Target, a BAG domain-containing protein from Chromatiaceae: MSMPAIQEQFPTTQVHSIESSPSTHDGSDHEQGWGLQRQQIAQHLLRDVETQRLPEALAIRKQVFSGEPITTAESDILAQMVKTVDQAAALMDDEQDLGNVRRGVAKLRDEILARASLN

Starting minibinder: DKERFKKLFEKLEKYVSPEHRDIFMLIAAFIMHRMKRISPAGKENPDKYIRNADDIELFLEIIRDILISSEELEKLIEELMEFFERFVEEQ

A model of the two together, with the target as the first chain:
């Protein structure tokens, strides 16, 4: 007699008692609220890249392509640019245009580092 | 209209040196992403960012720095600036 009918009774009883808190409804509303917050954070990250990190990377590129070596601080700026775009992409759905941005900043970083290794 | 904007950018591509092609494509990707959020289907909170279109002028300044100068290029850039001015007014 392995009726943990107790277990079957407990799940049935607990299922009946949880009817007053159907997480499916609250989960939907909660998920939409977090979705908006994630989009706002991702937009702030992208704006930082567009207005700060990308101009810095282009200035570094100009110096490196003129024959200057790259400093550790400059290498860190390039890494931060790529990392910030990756963070924004993780917060949003992967759109085609954002995927192009991700690939583009990585390619820019790689181009600069490759040229610096030849200087 | 996004398609008109894409066609203008395709015309600009002819004036991009090979060493700046990847930068040009990256800027185009940023602009296309921004314009998607301005459209009715992807509208952002306009009060938070005043106007997403304002940032596109920054990208156009970067593009001017990397393109091969010519009179034809300056006409194309002016056409783009006029396109954006009308696009912003129609919002």
């Amino acid at each position: 007699m392995s009726m943990p009918a107790i277990q079957e009774q407990f799940p049935t009883t607990q299922v009946h008692s949880i009817e007053s808190s159907p997480s499916t409804h609250d989960g939907s509303d909660h998920e939409q609220g977090w979705g908006l917050q994630r989009q706002q954070i991702a937009q702030h990250l992208l704006r930082d890249v567009e207005t700060q990190r990308l101009p810095e990377a282009l200035a570094i590129r100009k110096q490196v392509f003129s024959g200057e070596p790259i400093t550790t601080a400059e290498s860190d700026i390039l890494a931060q640019m790529v990392k910030t775009v990756d963070q924004a992409a993780a917060l949003m759905d992967d759109e085609q245009d954002l995927g192009n941005v991700r690939r583009g900043v990585a390619k820019l970083r790689d181009e600069i580092l490759a040229r610096a290794s030849l200087n | 209209d996004k398609e008109r904007f894409k066609k203008l950018f395709e015309k600009l591509e002819k004036y991009v040196s090979p060493e700046h092609r990847d930068i040009f494509m990256l800027i185009a990707a940023f602009i296309m992403h921004r314009m998607k959020r301005i459209s009715p289907a992807g509208k952002e909170n306009p009060d938070k960012y005043i106007r997403n279109a304002d940032d596109i002028e920054l990208f156009l300044e970067i593009i001017r720095d990397i393109l091969i100068s010519s009179e034809e290029l300056e006409k194309l850039i002016e056409e783009l600036m006029e396109f954006f001015e009308r696009f912003v007014e129609e919002q």

All structures and outcomes here are computed predictions of the binding interface, not measurements.

## Variant 1

With Leu58 to Ala and Phe59 to Trp, predicted binding goes down. Alanine loses leucine's contact with target Thr51, tryptophan still lies against target Glu50, and the binder shifts. Either mutation could be responsible.

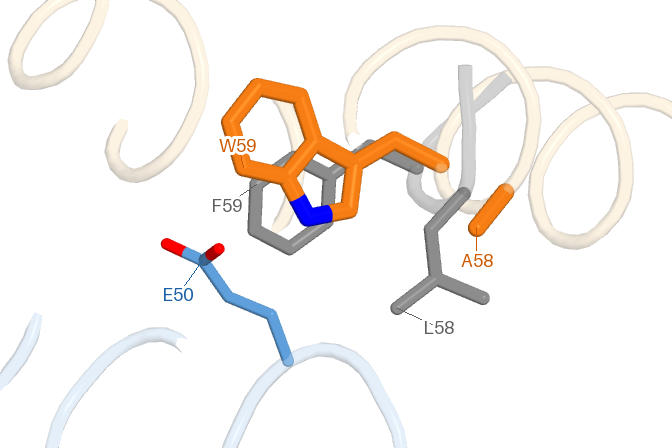
Leu58 to Ala and Phe59 to Trp near target Glu50, with old side chains gray, new ones orange and target residues blue. Only one of the repeated predictions is pictured each time, with dashes for its possible hydrogen bonds; the description keeps to bonds found in a majority of the models.

## Variant 2

With Phe30 to His and Glu44 to Ser applied, expected binding is greatly reduced. No reliable placement emerges. Phe30 had nestled among target Val49, Glu50, Leu54, Val101 and Val105, a mostly greasy patch that probably suits polar histidine poorly. Loop residue 44 had no lasting contact, though its mutation may contribute.

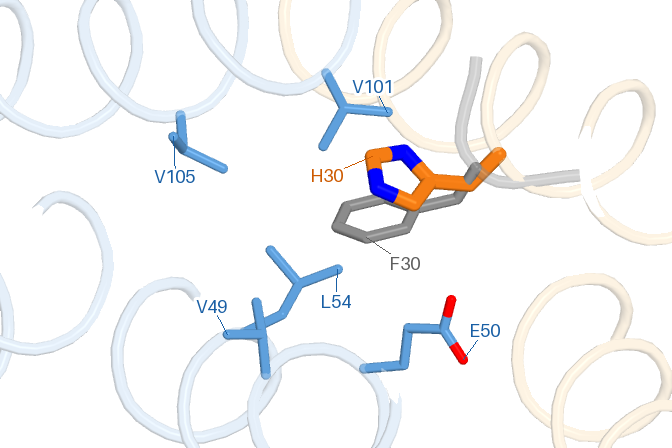
Phe30 to His, overlaid on the earlier pose, among target Val49, Glu50, Leu54, Val101 and Val105.

## Variant 3

Logged His33 to Phe. Predicted affinity: improved. This helix 2 position keeps target Leu46, Met92 and Leu98 and adds Gln43 and Asp97. A nonpolar ring likely fits the leucines and methionine better. Phe33 is carried forward.

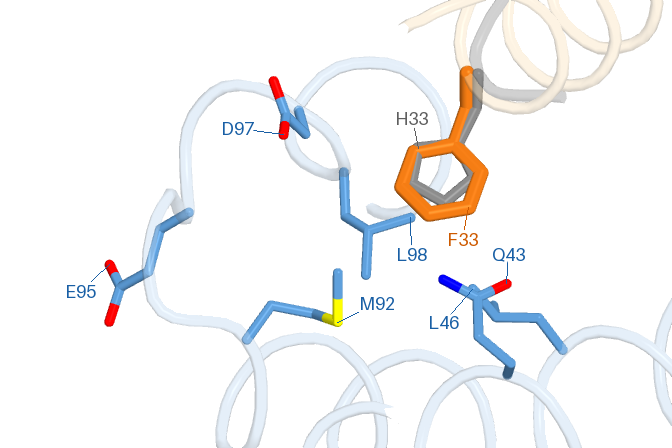
His33 to Phe with target Gln43, Leu46, Met92, Asp97 and Leu98.

## Variant 4

By the model's reckoning, the Glu19 to Tyr variant binds more weakly than the running best. The backbone hydrogen bond to target Arg61 survives and the ring reaches target Phe65. However, the binder moves and its Leu26 leaves target Val101, perhaps outweighing the gain.

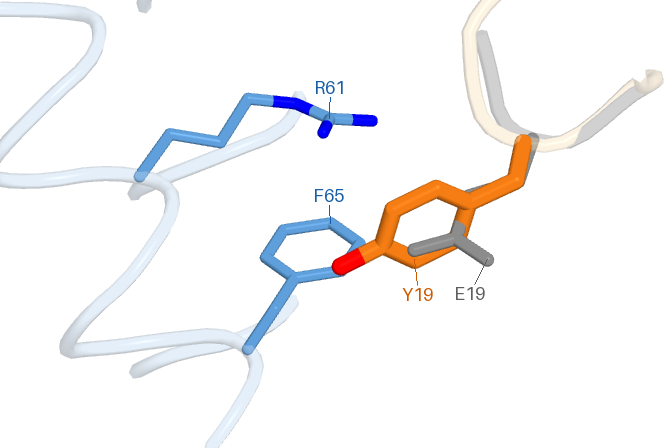
Glu19 to Tyr with target Arg61 and Phe65.

## Variant 5

With Pro40 to Lys and Asp55 to Ser, predicted binding goes up. Lys40 forms a salt bridge with target Asp94, where proline had no stable contact. On helix 3, Ser55 trades a salt bridge with target Arg47 for hydrogen bonds to both Arg47 and Glu50, plausibly relieving repulsion from the latter. Either could explain the gain, and both are kept.

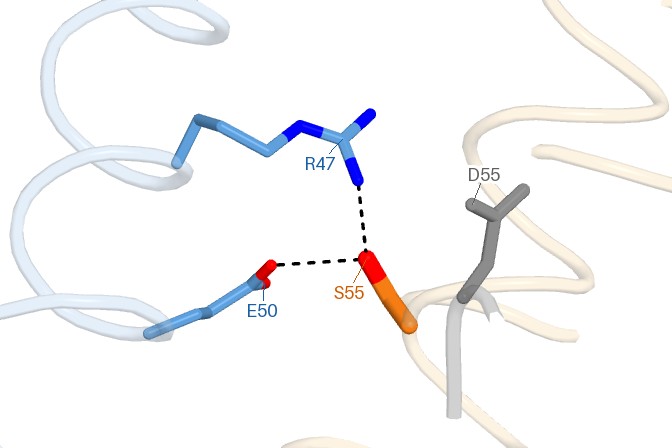
Asp55 to Ser with target Arg47 and Glu50.

## Variant 6

With Ala29 to Gln and Phe59 to Trp applied, binding is presumably reduced. Gln29 adds a hydrogen bond to target Asn100, while Trp59 donates one to target Glu50 and reaches Leu54. These gains leave the decline unexplained. Trp59 also appears in variant 1, but never alone.

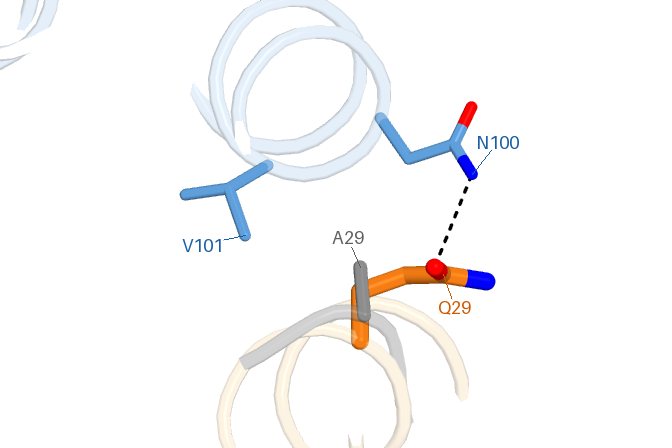
Ala29 to Gln with target Asn100 and Val101.

## Variant 7

Logged Arg51 to Ala. Predicted affinity: maintained. A backbone hydrogen bond to target Arg47 fades to a marginal contact, apparently at little cost. The running best stands.

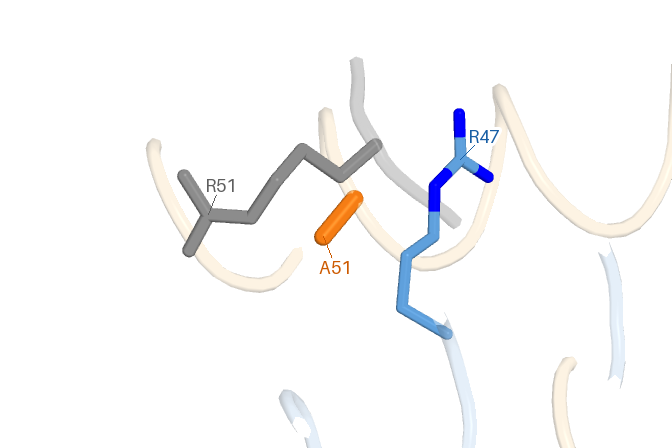
Arg51 to Ala beside target Arg47.

## Variant 8

The Arg51 to Gln variant is modelled as binding about as well as the running best. Like alanine, glutamine only grazes target Arg47, suggesting that neither length nor charge matters much here. Arg51 stays.

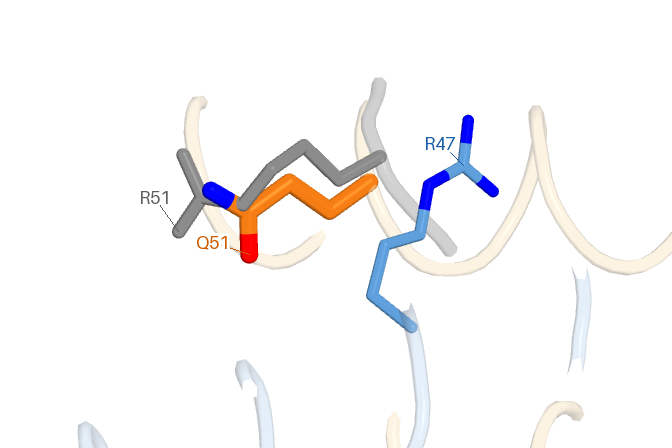
Arg51 to Gln beside target Arg47.

## Variant 9

With Asp22 to Glu and Ile23 to Asp, predicted binding falls sharply. Glu22 keeps the salt bridge to target Lys107 but now touches the like-charged Glu111. Asp23 gains a salt bridge with target Arg61, yet puts a charge against target Leu58, where isoleucine offered hydrocarbon. Either mismatch could be costly.

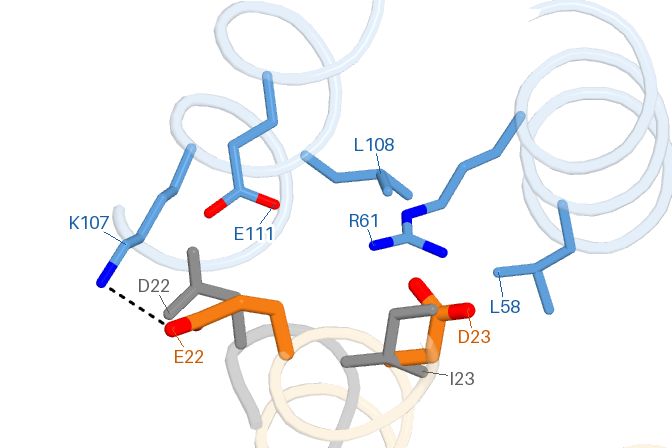
Asp22 to Glu and Ile23 to Asp with target Leu58, Arg61, Lys107 and Glu111.

## Variant 10

With Leu26 to Ser applied, expected binding is greatly reduced. The model cannot place the binder with confidence. Leucine had covered target Val101, Gly104 and Val105, and serine is probably too small and polar for that surface.

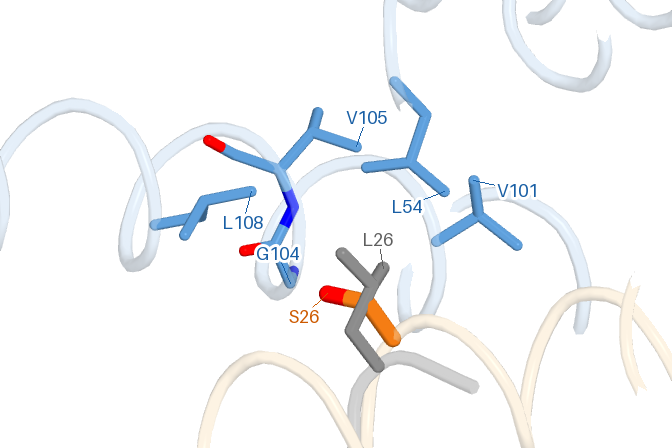
Leu26 to Ser near target Val101, Gly104 and Val105.

## Variant 11

Logged Arg34 to Gly. Predicted affinity: worsened. The hydrogen bond to target Gln43 and salt bridge with target Glu50 disappear, and glycine may also loosen helix 2. Extra contacts from binder Phe30 evidently fail to compensate.

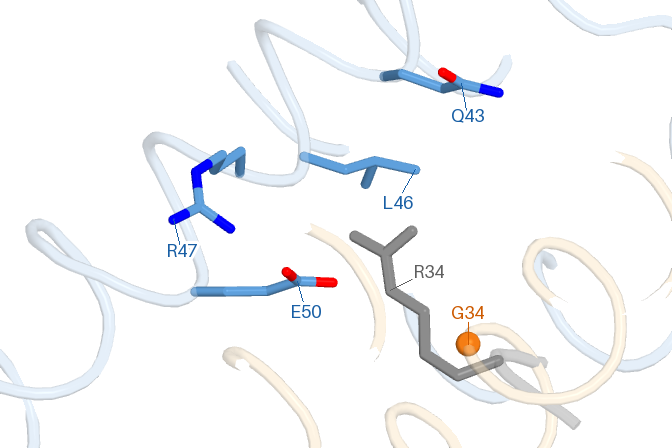
Arg34 to Gly with target Gln43 and Glu50.

## Variant 12

By the model's reckoning, the variant with Glu19 to Asp and Arg37 to Lys matches the running best. Both preserve charge. Asp19 retains the backbone hydrogen bond to target Arg61, and Lys37, like arginine, only brushes target Gln43 and Met92. Neither is adopted.

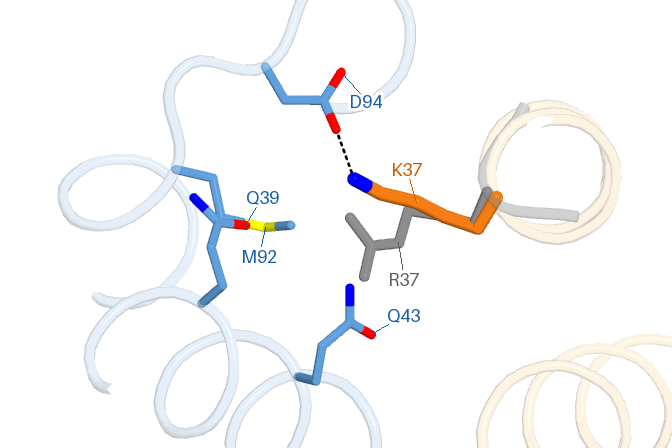
Arg37 to Lys near target Gln39, Gln43, Met92 and Asp94.

## Variant 13

With Ile23 to Val, predicted binding stays put. Valine still rests against target Leu58 and Arg61, so a smaller branched hydrophobe seems sufficient. The running best keeps isoleucine.

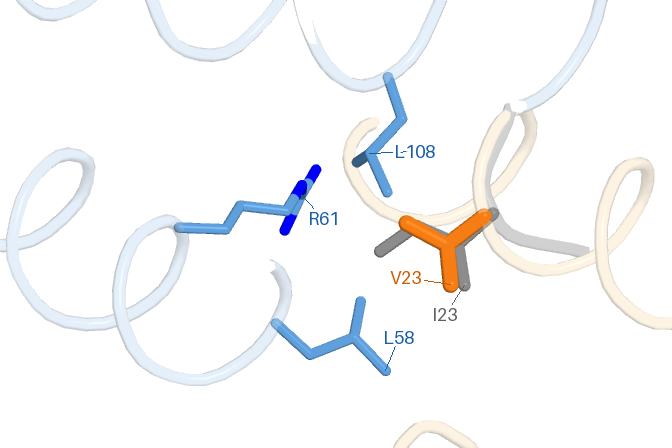
Ile23 to Val with target Leu58 and Arg61.

## Variant 14

With Leu26 to Thr applied, binding is presumably maintained. Threonine loses target Val101, keeps Gly104 and Val105, and hydrogen-bonds to the Gly104 backbone. Its methyl group may preserve packing that serine cannot. Leu26 stays.

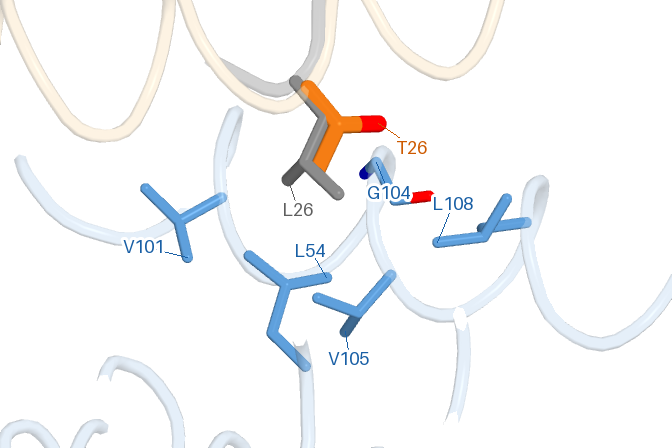
Leu26 to Thr with target Val101, Gly104 and Val105.

## Variant 15

Logged Met25 to Tyr and Ile56 to Val. Predicted affinity: improved. Neither position holds a lasting target contact before or after, so the contacts offer no explanation. An effect on the binder's own helix packing is possible. Both mutations join the running best.

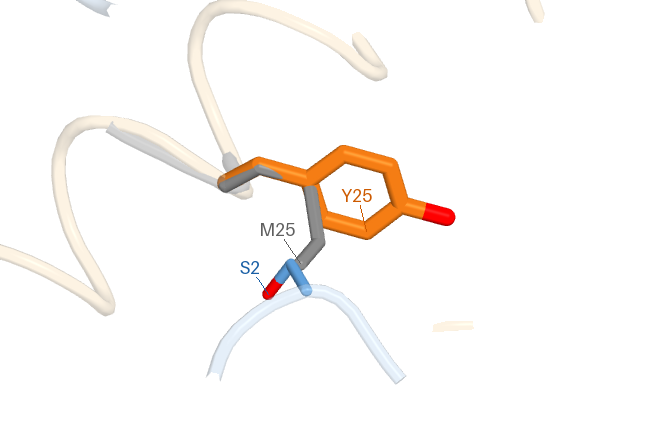
Met25 to Tyr near target Ser2.

## Variant 16

The variant with Phe24 to His and Ala29 to Gly is modelled as a far weaker binder than the running best. Glycine loses target Asn100 and scarcely reaches Val101, and the binder shifts. Position 24 has no stable target contact either way. Both mutations could unsettle helix 2, and their effects cannot be separated.

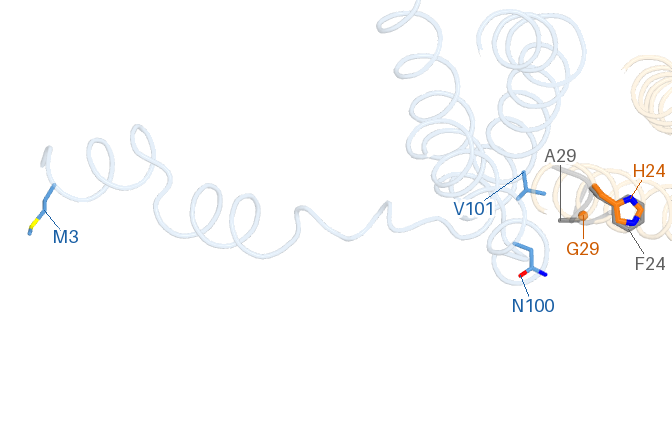
Phe24 to His and Ala29 to Gly, with target Met3, Asn100 and Val101.

## Variant 17

With Lys11 to Arg and Met32 to Leu, predicted binding holds level. Position 11, on helix 1, remains outside the interface, and position 32 gives up only a faint contact with target Asp97. Binder Lys40 loses a salt bridge, by now with target Glu95, without evident cost. Neither mutation is kept.

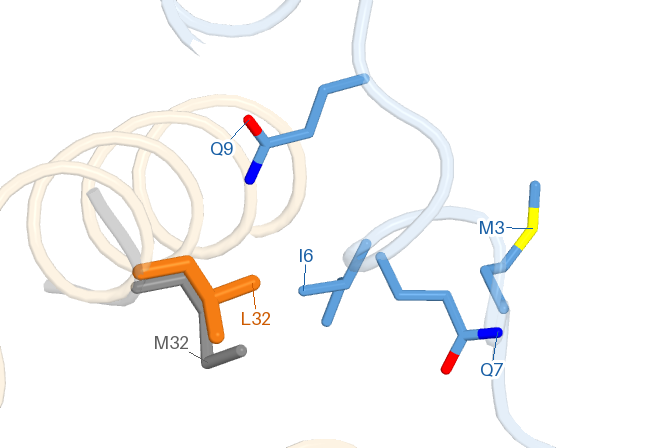
Met32 to Leu with target Met3, Ile6, Gln7 and Gln9.

## Final design

Variant 15 is the overall best, combining Phe33, Lys40, Ser55, Tyr25 and Val56. It is predicted to bind far better than the start, with a confidently modelled interface.

Final sequence: DKERFKKLFEKLEKYVSPEHRDIFYLIAAFIMFRMKRISKAGKENPDKYIRNADSVELFLEIIRDILISSEELEKLIEELMEFFERFVEEQ

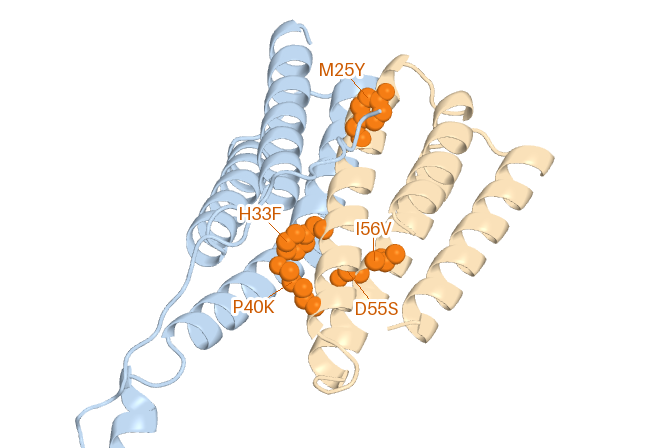
The final complex, with the target pale blue, the binder pale orange and side chains that differ from the start as orange spheres.

## What the target wants

The predictions favor a largely nonpolar face on binder helix 2. Phe33 suits target Leu46, Met92 and Leu98, while Phe30 lies against target Glu50, Leu54 and Val101. Position 26 takes leucine or threonine over target Gly104 and Val105, and position 23 takes isoleucine or valine beside target Leu58. Alanine is the best-supported choice at 29.

Around this face, they favor complementary polar groups: binder Arg34 for target Gln43 and Glu50, Asp22 for target Lys107, and Ser55 for target Arg47 and Glu50. Binder Lys36, Arg37 and Lys40 all pair with target Glu95, although the Lys40 bridge appears dispensable. Position 51 is tolerant, and 19 appears to accept either acid.

The clearest things to avoid are serine at 26, glycine at 34 and tyrosine at 19. Histidine at 30, aspartate at 23, glycine or glutamine at 29 and tryptophan at 59 are suspect, but appear only alongside other mutations. An added hydrogen bond or salt bridge does not by itself ensure better predicted binding.